# A helical minibinder on a zinc-dependent hydrolase

The surface covered by this minibinder combines a largely hydrophobic helical patch with neighbouring loops and exposed charged side chains. It belongs to a Zn-dependent hydrolase of the glyoxylase-containing family, from Actinomycetota. Nothing here rests on measurement: every structure and every effect on binding is a prediction.

Target sequence: MSHPAYGVPRSVTPFASVVLEDNPGPMTLDGTNTWLLRAPGAPGCVVVDPGEEDVPHLERVLAAAGPVEAVLITHHHGDHVGGAEWLARRADAPVRAFDPALCRGSGPLRDGEVLAHAGLSLEVLHTPGHTGDSVCFALEHDGVSAVVTGDTVLGRGTTVIIPPDGKLGEYLDSLRELAGRSGWVLPGHGPELADLAAVAGQYLAHREGRLEQIRVALGVLGAGASAREVVEVVYADVDRGLWPAAELSVMAQLEYLRG

Starting binder, 81 residues: PSPQEEARELSQAIFALARKIESMPIDPDSRALYRLQTDFLDIEEENAPLFDDPDVVLAADTLELLLILYPVEVWRRAQRQ

Backbone model:
């Protein structure tokens, strides 16, 4: 599959451009977004999530970035951090991440830290849930706000939460924090979105809607009802071939509601 | 059709996609899974106002869980060999 934006830097805000890596798939959608952040007129650039060790992509990133002040990593998955060592060496730039093992030439990121790079102030938000080391980078420049969200909020589809790396309770708390913020969503995968508060709020509302269905079923069945008993009520008119998957979903929601 | 009838029809269409995913042979190189995911994302975008309906949400959750479980089952089968 060929996406017309592969390899072509694209401006999203006056301070944010994206270079899309040609690595499409179920977990990456059309590919990984490498974000280039620079205030208009600033000589340097911040690169967020260089992608895999995909040399053609990384060369396009370098060409578009010019001088690189820092490489920032949203989380440890290989489709985000895989190219960091290659890029940092060629750009003579540090790599910073929440996980100290990913850092080169500078220390780990901390929740609430404000980074001054490329004429911008970037606030680090520790937003665990997709992974324990997940962060977002929040910024505002000349009245335009944006958050680089990695995989905590995507441009399409649903963030994958797979234990033990992913934790649903932490993820929901991180979404609640993001729902209090305005501005562009600059995601790790999928198209950018114009309203972070609305998107994060929609994610929360959908998960709360699912939880409410379970609560209603428990009201009829009793607070100690099994996942199977809940499925028998909620999925009564659904093909029984889907009931095993439904039971897993209900189990996860019951664990959250009871915890 | 009424909004409730539209939501029911949409829920049924999403469950039909879920049944296709559930019945697929496990294949690590499956382009069919990627196409079904893309079909669902297109449906979601085209019908966004209906995705507040509890029946639509239930169908979407079921499909998304199967998308997550598919690569886990590929991994599990590889470990058993």
């Amino acid at each position: 599959m060929s996406h017309p934006a592969y390899g072509v830097p694209r401006s999203v805000t006056p301070f944010a451009s994206v270079v899309l890596e040609d690595n499409p798939g179920p977990m990456t959608l059309d590919g990984t977004n490498t974000w280039l952040l620079r205030a208009p007129g600033a000589p340097g650039c911040v690169v967020v999530d260089p992608g895999e060790e995909d040399v053609p992509h990384l060369e396009r990133v370098l060409a578009a970035a010019g001088p690189v002040e820092a490489v920032l990593i949203t989380h440890h998955h290989g489709d985000h951090v895989g190219g960091a060592e290659w890029l940092a060496r060629r750009a003579d730039a540090p790599v910073r991440a929440f996980d100290p093992a990913l850092c080169r030439g500078s220390g780990p990121l901390r929740d609430g830290e404000v980074l001054a790079h490329a004429g911008l102030s970037l606030e680090v938000l520790h937003t665990p849930g997709h992974t324990g080391d997940s962060v977002c980078f929040a910024l505002e420049h000349d009245g335009v706000s944006a958050v680089v969200t990695g995989d905590t909020v995507l441009g399409r589809g649903t963030t994958v939460i797979i234990p033990p790396d992913g934790k649903l309770g932490e993820y929901l708390d991180s979404l609640r924090e993001l729902a209090g913020r305005s501005g562009w969503v600059l995601p790790g995968h999928g198209p950018e979105l114009a309203d972070l508060a609305a998107v994060a709020g929609q994610y929360l509302a959908h998960r709360e809607g699912r939880l409410e269905q379970i609560r209603v079923a428990l009201g009829v069945l009793g607070a100690g009802a099994s996942a199977r008993e809940v499925v028998e009520v909620v999925y009564a008119d659904v093909d029984r071939g889907l009931w095993p998957a439904a039971e897993l979903s209900v189990m996860a929601q019951l664990e959250y509601l009871r915890g | 059709p009424s909004p409730q009838e539209e939501a029911r029809e949409l829920s049924q269409a999403i469950f039909a996609l879920a049944r296709k995913i559930e019945s697929m042979p496990i294949d690590p190189d499956s382009r069919a899974l990627y196409r079904l995911q893309t079909d669902f994302l297109d449906i979601e975008e085209e019908n966004a106002p209906l995705f507040d309906d509890p029946d639509v949400v239930l169908a979407a959750d079921t499909l998304e869980l199967l998308l997550i479980l598919y690569p886990v089952e590929v991994w599990r089968r590889a470990q058993r060999q």

Initially the binder's first helix lies against target V238, D239 and L242. Its second helix meets the loops bearing P26 and R156, and its third runs past R210, Y235, A245 and I162. Each step alters the best design so far, and substitutions are carried forward only when they improve on it.

## The L242 patch and the R156 loop

The first step, A18W, comes out behind in the prediction. Alanine in the first helix rests against target L242, whereas the tryptophan variant has no reliable placement on the target. The indole ring may be too large for a space that suits a methyl group.

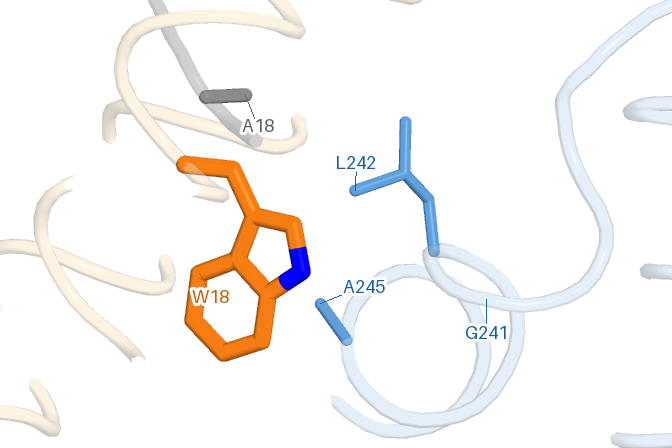
A18W near target G241, L242 and A245, with the old side chain gray, the new one orange and target residues blue. Throughout, dashed lines are the polar contacts of just the one model drawn; some don't hold up in repeat predictions, and the text doesn't count them.

With D61Q+L65Q+I68Q, predicted binding is reduced. Binder D61 originally forms a salt bridge with target R210, L65 touches A245 and S249, and I68 touches I162. The variant's position is uncertain. Removing a charge and making hydrophobic contacts polar could both be costly, but the effects cannot be separated.

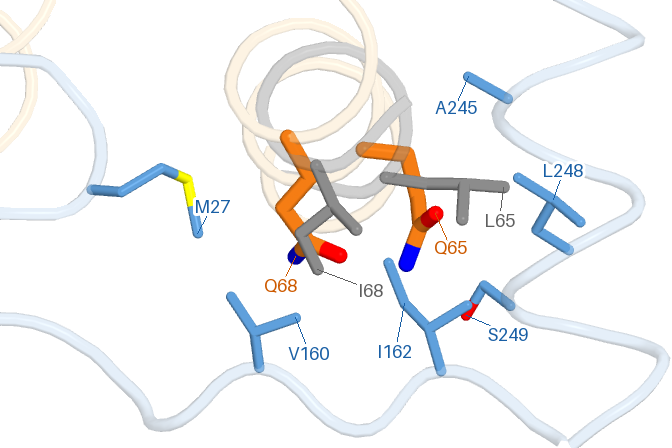
L65Q and I68Q among target M27, V160, I162, A245, L248 and S249.

L41T is predicted to bind more weakly. Leucine in the second helix leans on target R156, and the model cannot place the threonine variant with confidence. Threonine is shorter, more polar and less suited to a helix, any of which could weaken this contact.

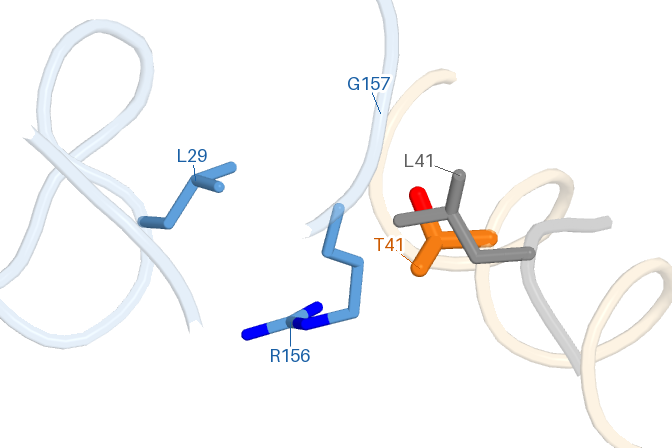
L41T beside target L29, R156 and G157.

## The edge formed by Y235 and D237

L58H leaves predicted binding essentially unchanged. Leucine in the third helix contacts target Y235, while histidine only grazes D237. Elsewhere, binder R31 and Y34 gain contacts with target P24 and D30, while F15 and A18 leave L242 and L66 leaves A245. These gains and losses may cancel, and leucine stays.

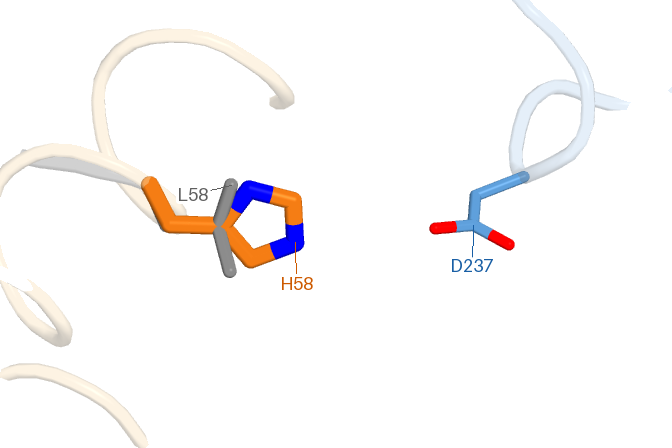
L58H near target D237, with the old binder laid onto the new pose.

L58R comes out ahead in the prediction. Arginine keeps the contact with target Y235, extends it to Q213 and V234, hydrogen-bonds to the V234 backbone and forms a salt bridge with D237. Binder D61 also gains a hydrogen bond to target S249, and I68 reaches M27. A long side chain with a positive tip seems to suit this mixed aromatic and acidic edge. R58 joins the best design so far.

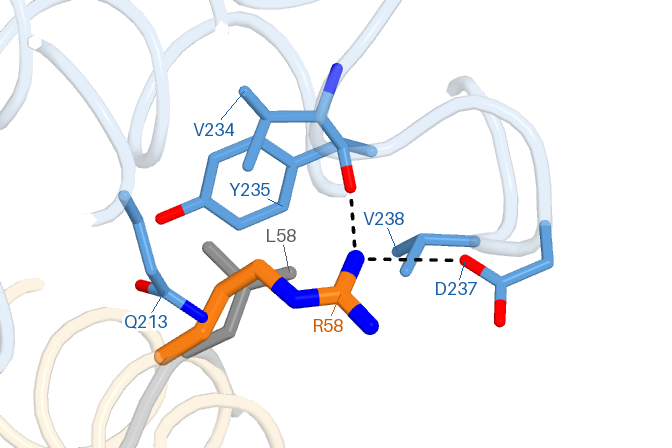
L58R with target Q213, V234, Y235, D237 and V238.

## The second helix and the target's loops

D42H is predicted to be severely damaging. The aspartate forms a salt bridge with target R156, and with histidine no dependable binding arrangement emerges. A mostly neutral ring cannot supply the negative charge, which suggests that this pairing helps anchor the second helix.

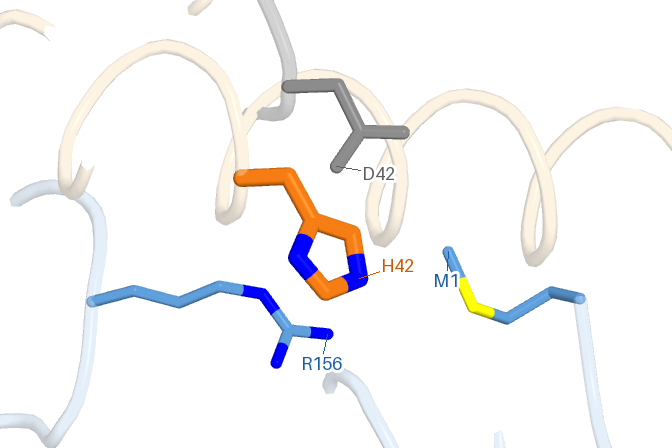
D42H near target M1 and R156.

Y34R+D55H+Y70E comes out behind in the prediction. Binder Y34 lies against target G25 and L29 and hydrogen-bonds to D30, while D55 only brushes Q213 and Y70 brushes G241 and P244. The variant cannot be placed reliably. Y34 has the most developed contacts to lose, but its share of the effect is unknown.

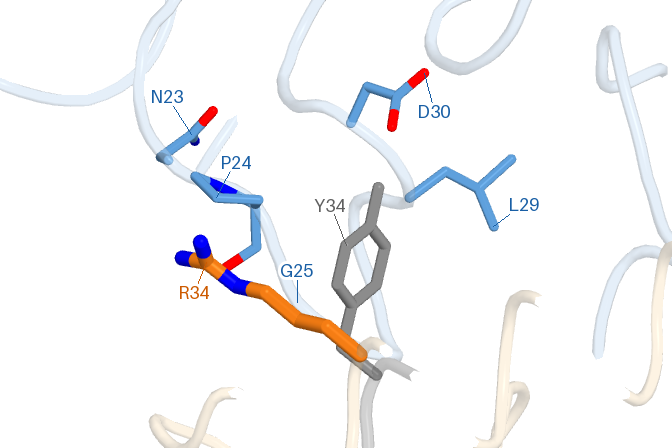
Y34R by target P24, G25, L29 and D30, with the variant laid onto the earlier design's pose.

For L33E, predicted binding is reduced. Leucine sits against the ring of target P26, and the glutamate variant's position is unresolved. A proline ring offers a nonpolar surface and no hydrogen-bond donor, so it is probably a poor neighbour for a carboxylate.

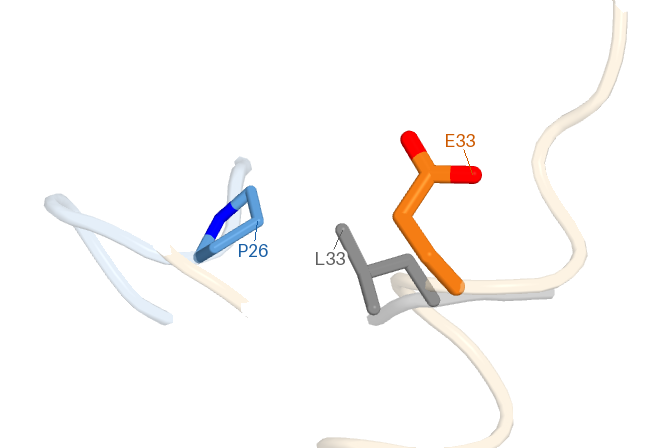
L33E beside target P26.

## The third helix near Y235 and R210

A13L+R58L+T62A is predicted to bind more weakly. Binder A13 has no lasting target contact, T62 lightly touches target Y235 and L242, and R58 makes the salt bridge and backbone hydrogen bond described above. No trustworthy pose results. Undoing the arginine substitution plausibly contributes, since leucine alone already compares unfavorably there.

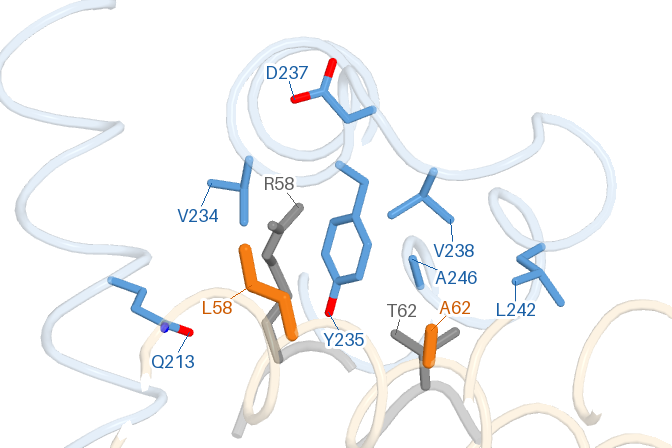
R58L and T62A near target V234, Y235, D237 and L242.

D61N is predicted to be tolerated, with no clear gain. Aspartate pairs with target R210 and hydrogen-bonds to S249, whereas asparagine hydrogen-bonds to R210 and Q213 and touches Y235. The binder shifts, losing first-helix contacts while its R31 gains a salt bridge with target D22. A neutral polar group can apparently substitute for the charge here, but D61 is retained.

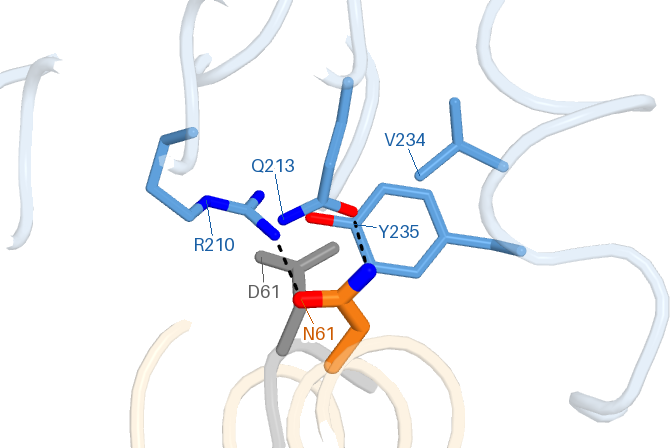
D61N with target R210, Q213 and Y235, the old binder laid onto the new pose.

## The loop before the third helix and its neighbours

With L50Y, predicted binding is greatly improved. Neither leucine nor tyrosine at this loop position makes steady contact with the target. The binder shifts, however: its I26 settles against target G241 and L242 and its Y34 against P26, while F15, A18 and R19 lose contacts with V238, L242 and D239. Tyrosine may act through the binder's own shape, though the contacts do not show how. Y50 is carried forward.

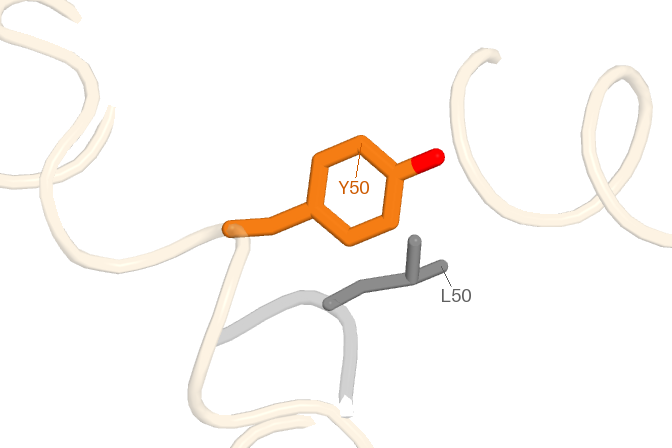
L50Y with the old binder laid onto the new pose, and no target residue close enough to draw.

E45D+F51E+R58H comes out far behind in the prediction. The shorter acid at binder position 45 keeps the salt bridge to target R156, and position 51 stays off the target. R58, which now simply rests against D237, gives way to a histidine that only skims D237 and V238. The pose shifts, separating binder T62 from target L242 and P71 from M27. No one substitution can be blamed, and preserving the salt bridge is not enough to protect the design.

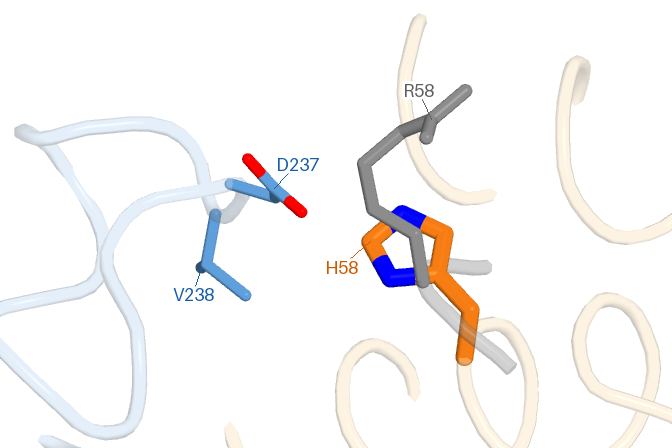
R58H near target D237 and V238.

Y50L+R58I+T62Y is predicted to bind much more weakly. It removes the loop tyrosine, replaces the arginine beside target D237 with a branched hydrocarbon, and puts a large ring where threonine meets target L242. The model finds no convincing placement. Reversing L50Y is a likely contributor, while crowding at position 62 remains untested on its own.

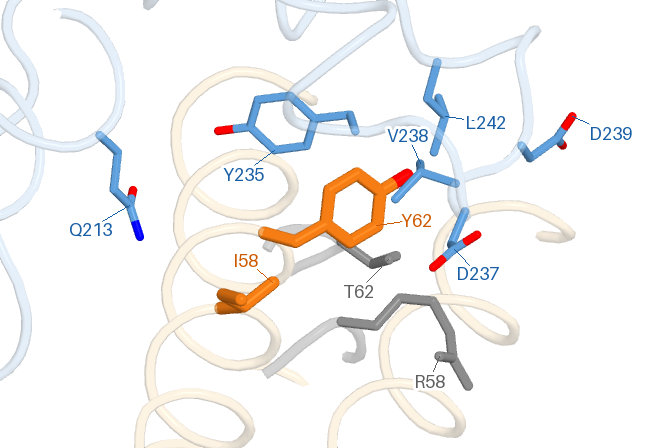
R58I and T62Y among target Y235, D237, V238, D239 and L242.

R58F is predicted to be strongly damaging. Arginine contacts target D237, and the phenylalanine variant has no well-defined position. A rigid, uncharged ring is probably a poor partner for that acidic residue.

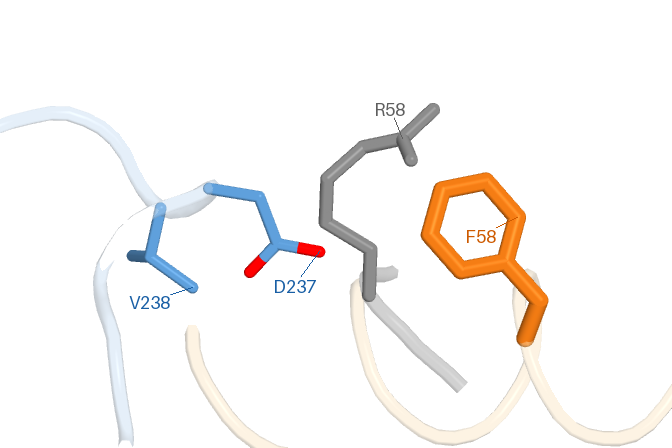
R58F near target D237 and V238, with the variant laid onto the earlier design's pose.

Under P49D, predicted binding is sharply reduced. Neither residue has a steady target contact, yet the binder moves. Its I26 leaves target G241 and L242 and its Y34 leaves P26, undoing contacts that arrived with Y50. New contacts from binder R31 to target D22 and from Y34 to D30 do not compensate. Proline's rigidity may help set the loop's shape.

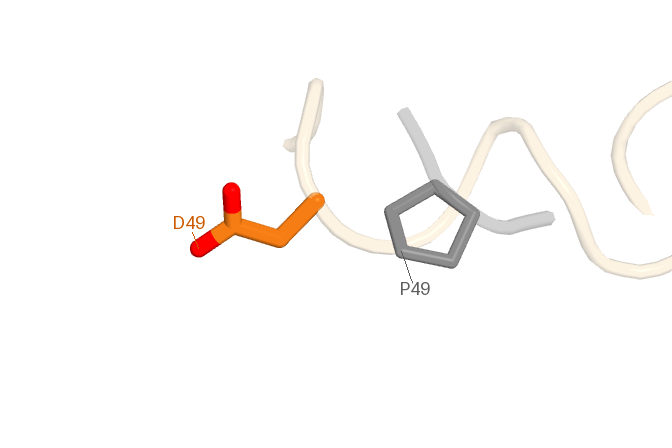
P49D with the old binder laid onto the new pose, and no target residue near enough to show.

## Both ends of the third helix

P28A+P71A+W75L is predicted to be advantageous. Binder position 28 stays away from the target. P71 touches only target M27, whereas alanine also reaches V160 and I162. W75 has no persistent contact, but leucine meets H77 and I162. Binder Y34 also gains a hydrogen bond to the backbone of target L29. Removing a helical proline and trimming a bulky ring may let the helix lie closer, although the credit cannot be divided. All three substitutions enter the best design so far.

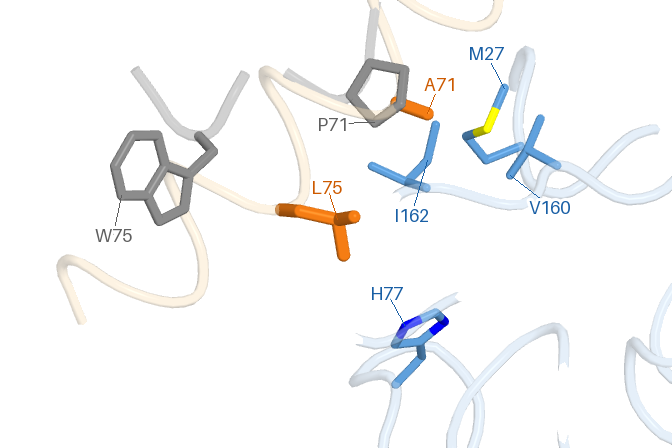
P71A and W75L with target M27, H77, V160 and I162.

R58F, now on this updated design, comes out far behind in the prediction. Where arginine touches target D237, phenylalanine touches both D237 and V238. However, binder I26 loses target G241 and L242, S30 loses P26, and E22 comes close to the like-charged D239. Binder R31 gains contacts with target D22 and P24, but the ring again appears ill suited to this edge.

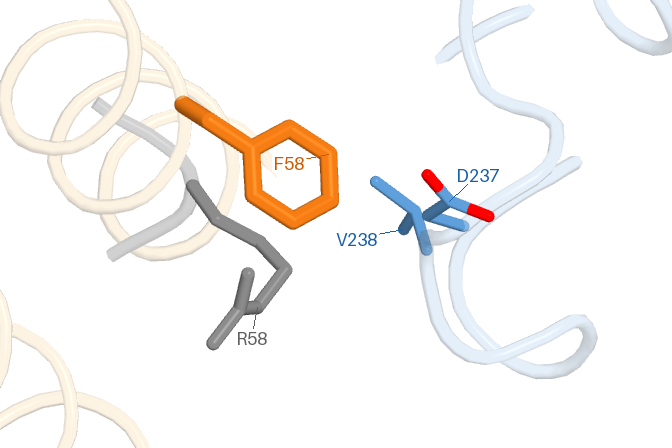
R58F against target D237 and V238.

With A48P, predicted binding is effectively unchanged. This loop position has no steady target contact with either residue. Binder R58 regains its salt bridge with target D237, without a clear overall benefit, so alanine remains.

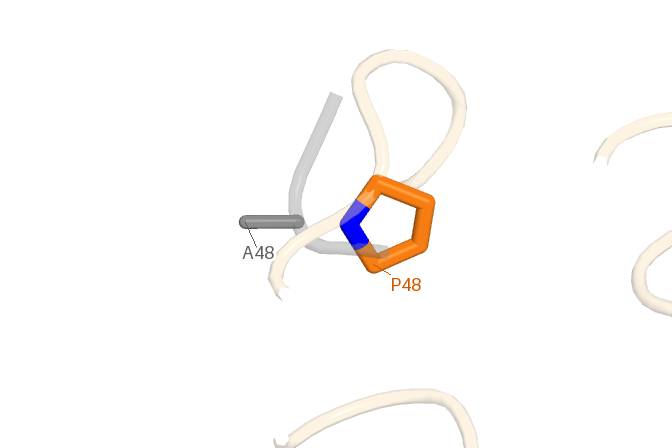
A48P, with no target residue close enough to be drawn.

## What the target wants from a binder

The best design overall carries P28A+L50Y+L58R+P71A+W75L. It is predicted to bind far more tightly than the starting design, with a confidently modelled interface.

Final binder: PSPQEEARELSQAIFALARKIESMPIDADSRALYRLQTDFLDIEEENAPYFDDPDVVRAADTLELLLILYAVEVLRRAQRQ

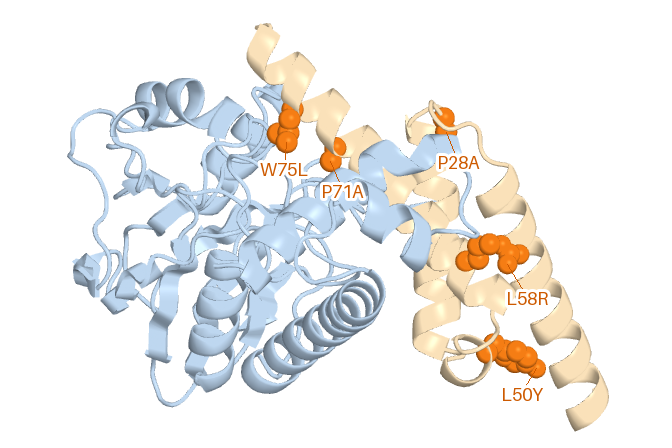
The final complex, with the target pale blue, the binder pale orange and side chains that differ from the start as orange spheres.

The predictions favor an interface carried by the second and third helices, with the loop residue I26 against target G241 and L242. On the second helix, they favor nonpolar L33 against target P26 and L41 against R156. Y34 lies along the P24–L29 loop and hydrogen-bonds to D30, and Q37 bonds to the P26 backbone. Binder D42 and E45 supply acids for target R156, with the stronger evidence at position 42.

On the third helix, the predictions favor arginine at position 58 beside target D237. Binder D61 and E64 pair with target R210, although asparagine is tolerated at 61. Hydrophobic L65, L66, I68 and L69 cover the patch around target L242 and A245, while L67 and Y70 meet P26 and M27. Small A71 and aliphatic L75, favored as part of a combined change, join V72 against target I162. Away from the interface, P49 and Y50 are preferred, apparently for their influence on the binder's placement.

The predictions argue against tryptophan at binder position 18, a negative charge at 33 or 49, threonine at 41, histidine in place of the acid at 42, and phenylalanine at 58.